# Shaping a minibinder for a YgiT-type zinc finger protein

The target, a YgiT-type zinc finger domain-containing protein from Viridibacillus (possibly one domain of it): MICGKCDCEKKPALVVQNFKLNGGELHIQNIPSSLCDCDVWIAPSIRMELQRYATENSHLQGIHNISFEEI

The starting design, a 90-residue minibinder: MTIEEALRELEKFREPNPIEFRAIVRSARRAREKSPLYARMMAEYMVREYEREVRENPSEADFHRAVIAFFRAVAAQAAKDEGHHGAASQ

Co-folded model of the target and the binder:
């Protein structure tokens, strides 16, 4: 996979995304992605699952860590 | 194509893409459980997103076309469930 921005090959990787909640933070780990030096790509269906989980858990307090496979 | 037929084709890509495959199937299941309207709108959105992926990431095009076919089948069934009169199932 070639990045359209930098002409580099994108490589598979696992990334973390952090979501700000209504009094906490949610850190979702081990998210499948494709990376190059200038960009990260996460599949549309994976992004939808991230959004769903963050919305469902918007009331969590403090910092919560979870692997993508658990959501 | 039916959802079952499209899922069978999509399942051929499960081993290389197990986490994305699960996300695709779960998102479709949840949308269909909400309502036919929500399922159709979600599935049409996903078709547009994955069509962009086919154009921008051609190395995965076979997989992404199978995903498109799956979400198209979801949208077609949802349209029938809404009482919609589109071209689905002629």
């Amino acid at each position: 996979m070639i990045c359209g921005k930098c002409d580099c090959e994108k490589k598979p990787a696992l990334v973390v995304q952090n979501f700000k909640l209504n009094g906490g933070e949610l850190h979702i780990q081990n998210i499948p992605s494709s990376l190059c030096d200038c960009d990260v790509w996460i599949a549309p269906s994976i992004r939808m699952e991230l959004q769903r989980y963050a919305t469902e858990n918007s009331h969590l307090q403090g910092i919560h860590n979870i692997s993508f496979e658990e959501i | 194509m039916t959802i079952e037929e499209a899922l069978r084709e999509l399942e051929k890509f499960r081993e290389p893409n197990p986490i994305e495959f699960r996300a695709i199937v779960r998102s479709a299941r949840r949308a269909r459980e909400k309502s036919p309207l929500y399922a159709r709108m979600m599935a049409e959105y996903m078709v547009r997103e994955y069509e962009r992926e086919v154009r921008e990431n051609p190395s995965e095009a076979d997989f992404h076309r199978a995903v498109i076919a799956f979400f198209r089948a979801v949208a077609a069934q949802a349209a029938k469930d809404e009482g919609h009169h589109g071209a689905a199932s002629q």

The binder's first two helices lie against a target helix bearing Pro44, Ser45, Ile46, Arg47, Met48, Glu49 and Arg52. Target Pro32 and Trp41, both on strands, extend the site. All structures here are predicted, and every outcome is computed from them rather than measured.

Each round tests swaps against the parent sequence, the best design so far. Residues belong to the binder unless marked as the target's.

## Round 1

Q: What does I24L, in helix 1, do?

A: Predicted affinity is lower, so the swap is dropped. Ile24 only grazes target Ser45, yet the leucine variant cannot be placed reliably on the target. So faint a contact does not explain the loss.

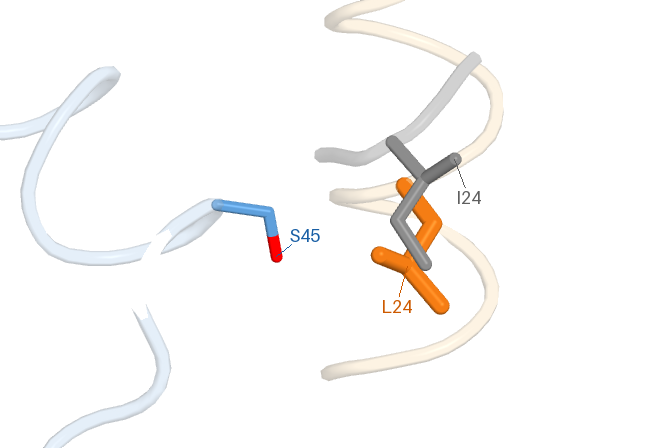
I24L beside target Ser45, with the old side chain gray, the new one orange and target residues blue. Each close-up shows one of several predicted models, with close polar atoms joined by dashes; a bond that most other predictions lack is treated as absent in the text.

## Round 2

Q: How do A23I, M46W and V67I fare together?

A: Predicted affinity is about the same, and the parent sequence stays. Ile23 keeps alanine's contacts with target Ser45 and Ile46 and also reaches target Glu49 and Phe68, while Ile19 and Glu20 lose some packing. In helix 2, Trp46 gives up methionine's contact with target Pro44. Position 67 stays off the interface. The gains and losses may cancel.

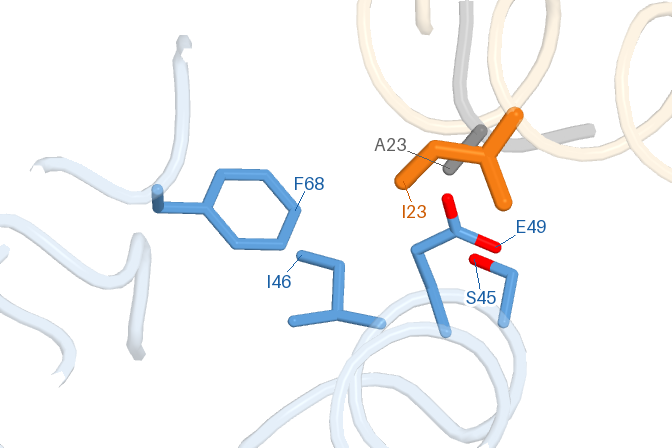
A23I with target Ser45, Ile46, Glu49 and Phe68.

## Round 3

Q: What follows from E20K, E49M and N57F?

A: Predicted affinity is much lower, and none is kept. In the parent sequence, Glu20 rests against target Ala43 and Ile46, Glu49 forms a salt bridge with target Arg47, and the loop residue Asn57 meets target Met1. The variant has no dependable binding position. Making the binder more positive near the target's arginines may hurt, but no single swap can be blamed.

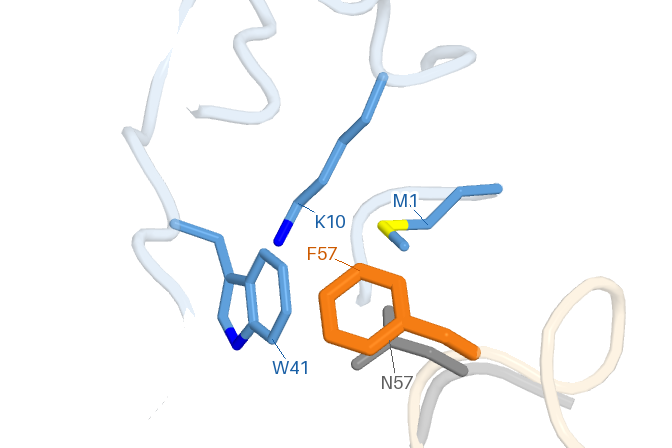
N57F, with the variant laid onto the earlier pose, near target Met1, Lys10 and Trp41.

## Round 4

Q: What about E49T, S59L and H64M?

A: The trio lowers predicted affinity and is set aside. Ser59 only brushes target Met1 and His64 has no lasting contact, whereas Glu49 lies against target Pro44 and pairs with target Arg47. Neutral threonine cannot form that salt bridge, but the variant's placement is too uncertain to show whether this matters.

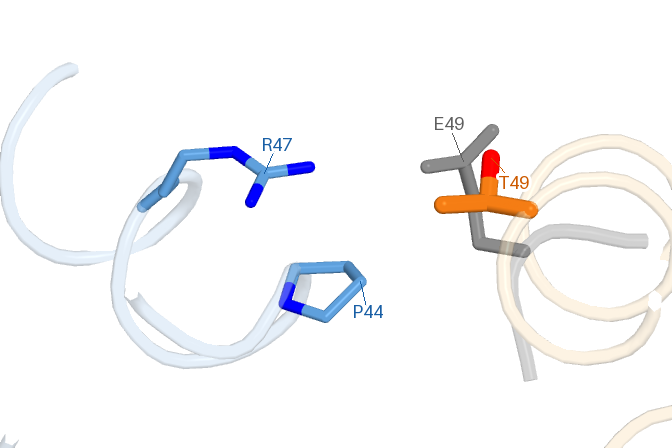
E49T with target Pro44 and Arg47.

## Round 5

Q: Where do Y45E, M46L and S59D lead?

A: Predicted affinity holds roughly level, leaving the parent sequence in place. Glu45 still meets target Met48, as tyrosine does. Leu46 keeps a nonpolar surface against target Pro44 and Met48 but loses target Ser45, and Asp59 has no steady partner. New polar contacts from helix 1 may offset packing lost at Ile19 and Asn57.

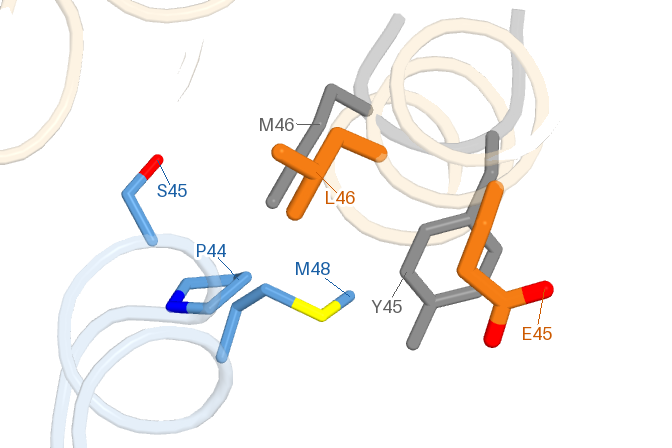
M46L and Y45E with target Pro44, Ser45 and Met48.

## Round 6

Q: How does the design respond to I19V, Y50I and R52D?

A: Predicted affinity is lower, and the swaps are discarded. Ile19 normally lies against target Pro32, Phe68 and Glu69. Tyr50 covers target Pro44 and hydrogen-bonds to target Ser45, a bond isoleucine's side chain cannot make. That loss may outweigh any relief from removing Arg52 near the similarly charged target Arg47, though no trustworthy complex emerges to confirm it.

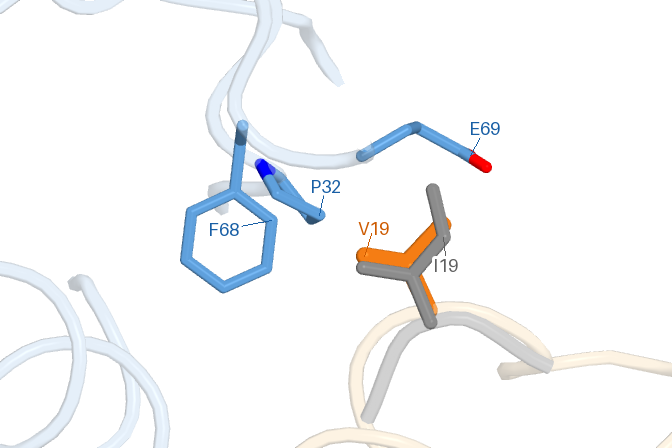
I19V with target Pro32, Phe68 and Glu69.

## Round 7

Q: What does H64R, in helix 3, do?

A: Predicted affinity hardly moves, so histidine stays. His64 has no consistent contact, and the longer arginine merely skims target Met1 and Trp41, while Glu60 settles against target Met1. These light touches seem to add little.

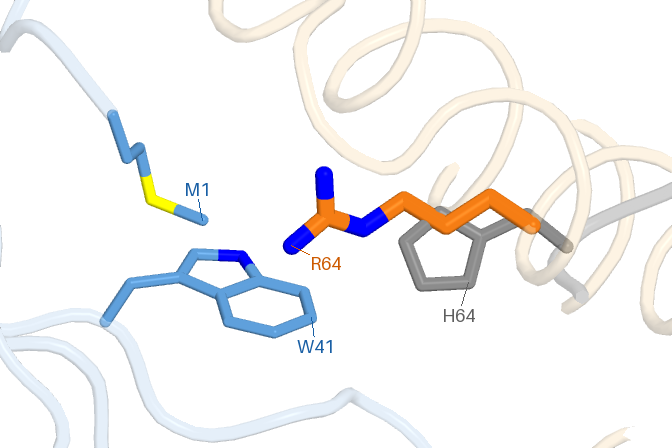
H64R with target Met1 and Trp41.

## Round 8

Q: What does S27N, in helix 1, do?

A: Predicted affinity is higher, and S27N enters the parent sequence. Ser27 scarcely reaches target Met48 and Glu49. Asn27 hydrogen-bonds to target Ser45 and Glu49 and nestles against target Ser45 and Met48. Arg26 also gains a salt bridge to target Glu49. Asparagine's extra reach, with an amide that both donates and accepts hydrogen bonds, probably suits this partly polar patch.

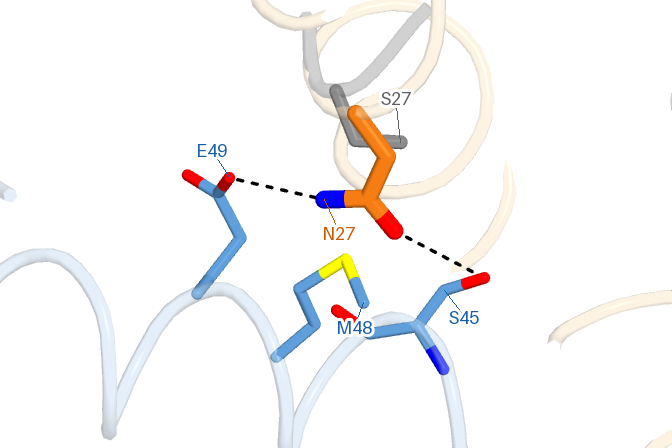
S27N with target Ser45, Met48 and Glu49.

## Round 9

Q: How do M46W, E60D and V67I fare?

A: They leave predicted affinity much lower and are dropped. Met46 spans target Pro44, Ser45 and Met48, but Trp46 retains only the last. Tyr45 loses target Met48, and Asn27 loses its bond to target Glu49 while gaining one to the target Ser45 backbone. Asp60 only grazes target Met1, and Ile67 makes no steady contact. Since M46W and V67I are tolerated in round 2, context seems important: the large ring may fit poorly alongside Asn27.

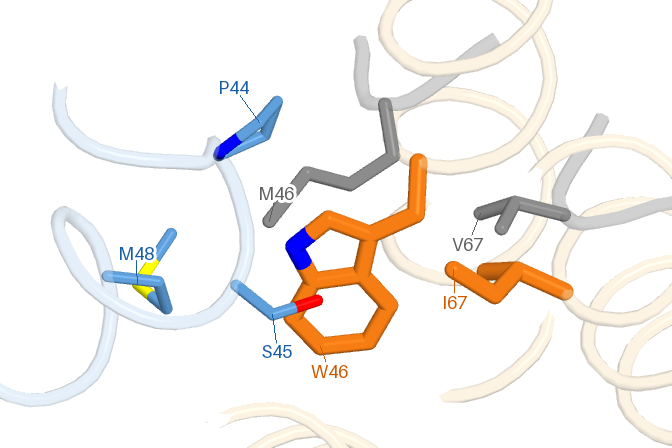
M46W and V67I, shown with target Pro44, Ser45 and Met48.

## Round 10

Q: What comes of I24L, M46H and N57E?

A: Predicted affinity is essentially unchanged, and the parent sequence stands. Leu24 now rests on target Ser45, and Glu57 replaces a faint touch on target Trp41 with a salt bridge to target Lys10. These gains may balance His46 losing target Pro44 and Met48, and Asn27 losing target Glu49. The cost of I24L in round 1 is either absent or masked here.

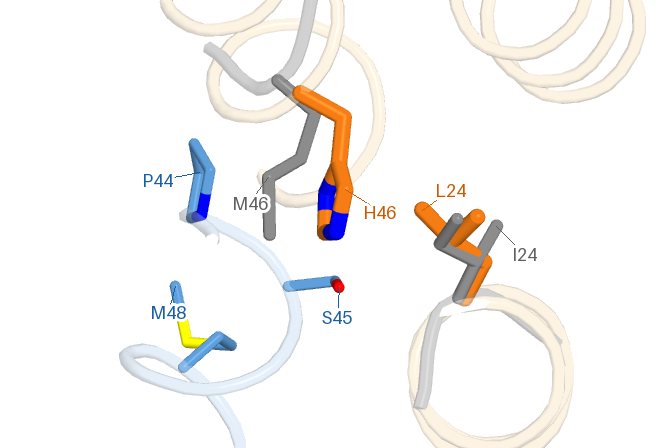
M46H and I24L with target Pro44, Ser45 and Met48.

## Round 11

Q: What happens with I19F, A23E and E53Q?

A: This variant has lower predicted affinity and is not kept. Phe19 holds target Pro32 but loses target Phe68, while Gln53 preserves packing against target Trp41 and Pro44. Glu23 reaches the same residues as Ile23 in round 2 but puts a negative charge beside target Glu49, which loses its bond to Asn27. Repulsion is a plausible cause, though it is not isolated.

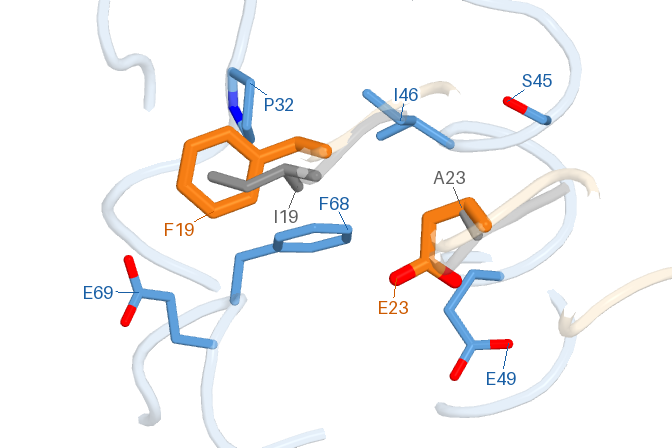
A23E and I19F with target Pro32, Ser45, Ile46, Glu49, Phe68 and Glu69.

## Round 12

Q: Where do I19P, N57Q and H64F lead?

A: Predicted affinity is higher, and all three join the parent sequence. Pro19 keeps target Pro32, though not target Phe68. Gln57 and Phe64 both press against target Trp41, which Asn57 only brushes and His64 does not steadily reach. Ser59 gains packing and a backbone hydrogen bond with target Ile2. Covering the broad tryptophan ring likely helps, but the credit belongs to the group.

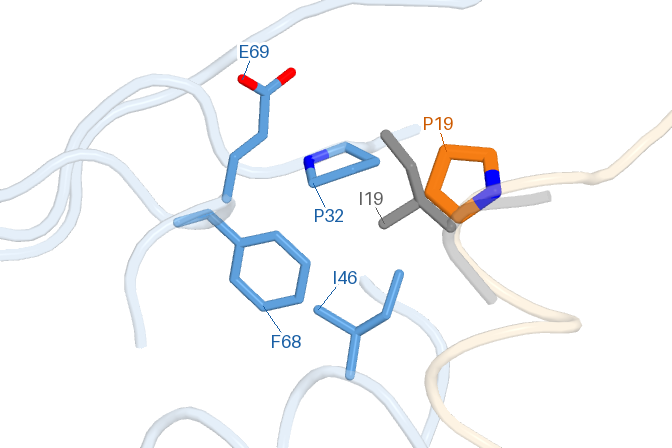
I19P with target Pro32, Ile46, Phe68 and Glu69.

## Round 13

Q: What follows from E20L, I24Q and E53F?

A: Predicted affinity falls sharply, so none is carried forward. Position 20 shifts from target Ala43 to Ile46, and Gln24 gains a hydrogen bond to target Ser45. Phe53 still lies against target Trp41 and Pro44 but cannot make glutamate's hydrogen bond to the tryptophan. Gln57 also loses that ring, and Glu49 its salt bridge. Disruption around target Trp41 may contribute to the fall.

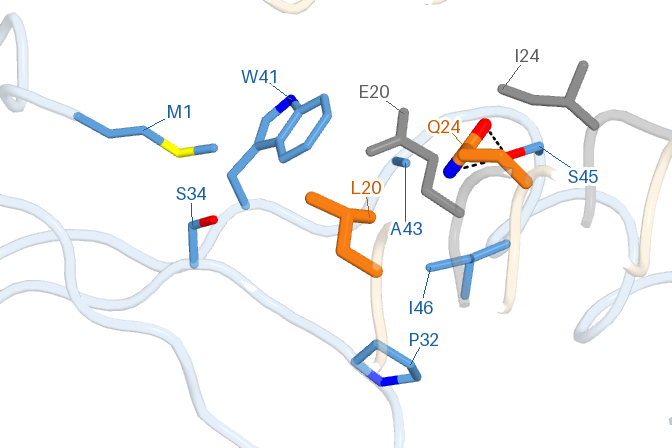
E20L and I24Q with target residues including Pro32, Ala43, Ser45 and Ile46.

## Round 14

Q: How does the design respond to I24W, E60R and F64Q?

A: Predicted affinity is far lower, and the set is discarded. In the parent sequence, Ile24 skims target Ser45, Glu60 meets target Met1, and Phe64 covers target Trp41. Added bulk, a reversed charge and a lost aromatic ring could each hurt. With no reliable arrangement for the variant, they cannot be told apart.

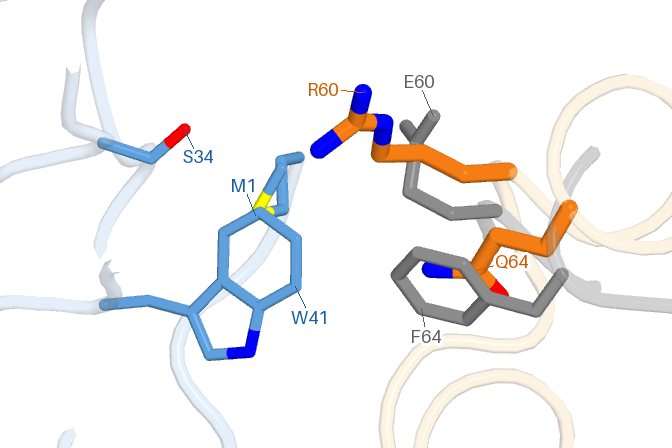
E60R and F64Q with target Met1, Ser34 and Trp41.

## Round 15

Q: What does E49V, in helix 2, do?

A: Predicted affinity stays about level, and Glu49 remains. Valine keeps the contact with target Pro44 but cannot pair with target Arg47. Binder Arg52 also stops crowding that arginine, which may compensate. The salt bridge looks dispensable here, a reason not to pin rounds 3 and 4 on its loss.

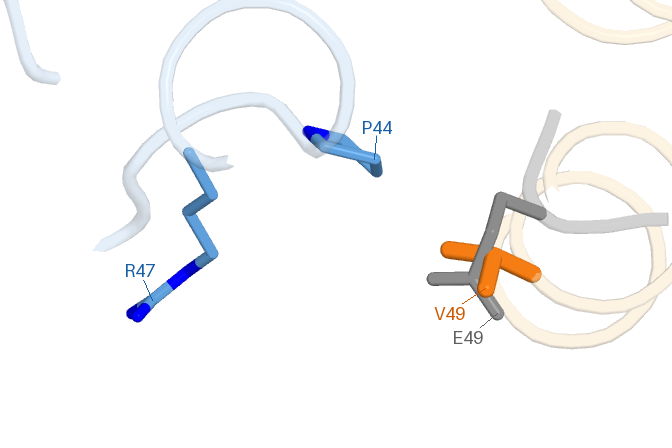
E49V with target Pro44 and Arg47.

## Round 16

Q: What comes of P16A, P18E and A78G?

A: They give higher predicted affinity and are adopted into the parent sequence. Positions 16 and 18 in helix 1 and position 78 in helix 3 have no lasting target contact before or after, so contacts do not explain the gain. Replacing two rigid prolines may let the start of helix 1 settle differently.

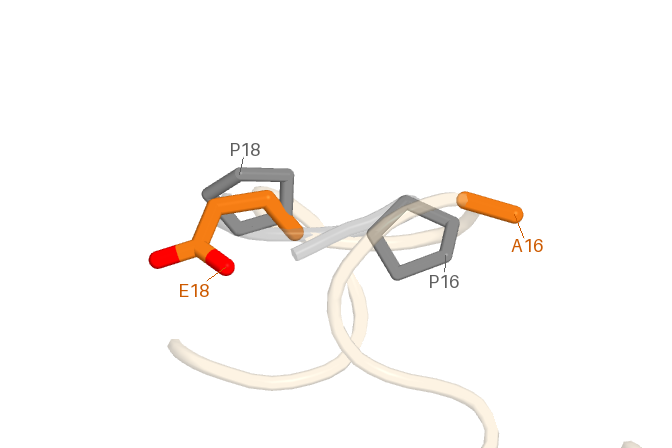
P16A and P18E, with no target residue near enough to draw.

## Round 17

Q: What does G83L, in helix 3, do?

A: There is no appreciable change in predicted affinity, and glycine stays. Neither residue makes steady contact with the target, so leucine's added nonpolar surface presumably has nothing there to cover.

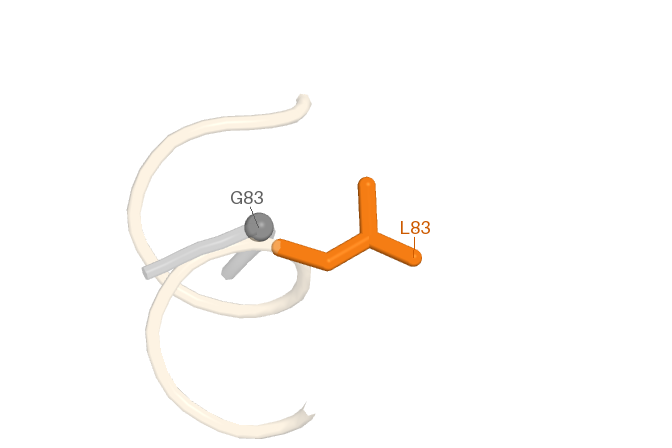
G83L, with no target residue near enough to draw.

## The best design and what the target wants

The best design comes from round 16 and carries P16A, P18E, I19P, S27N, N57Q, H64F and A78G. Its predicted affinity is much higher than the starting design's, and its interface is modelled with confidence.

Its sequence: MTIEEALRELEKFREANEPEFRAIVRNARRAREKSPLYARMMAEYMVREYEREVREQPSEADFFRAVIAFFRAVAAQGAKDEGHHGAASQ

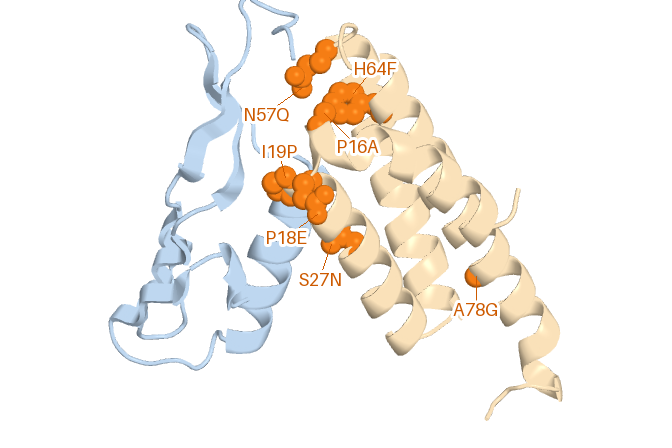
The whole final complex, with the target pale blue, the binder pale orange and side chains that differ from the start as orange spheres.

Along the target helix, the predictions favor polar partners for target Ser45 and Glu49. Asn27, the only swap to raise predicted affinity alone, hydrogen-bonds to both. Tyr50 also bonds to target Ser45, while Arg26 and Arg30 supply positive charge for target Glu49. Beside these, Met42, Tyr45, Met46 and Tyr50 lay nonpolar surface over the patch formed by target Pro44 and Met48. Compact Pro19 meets target Pro32, and Ala23 meets target Ser45 and Ile46.

Around target Trp41, the predictions favor a hydrogen-bond acceptor at position 53, glutamine at 57 and an aromatic ring at 64, with Ser59 and Glu60 reaching the target's N-terminus. Position 49 can rest on target Pro44 with or without a charge.

The predictions argue against an acid at position 23, tryptophan at 46 alongside Asn27, and removing the hydrogen-bonding groups at 50 or 53, although each warning comes from combined swaps. They also favor leaving Ile24 alone, since most variants that change it have lower predicted affinity despite its faint contact.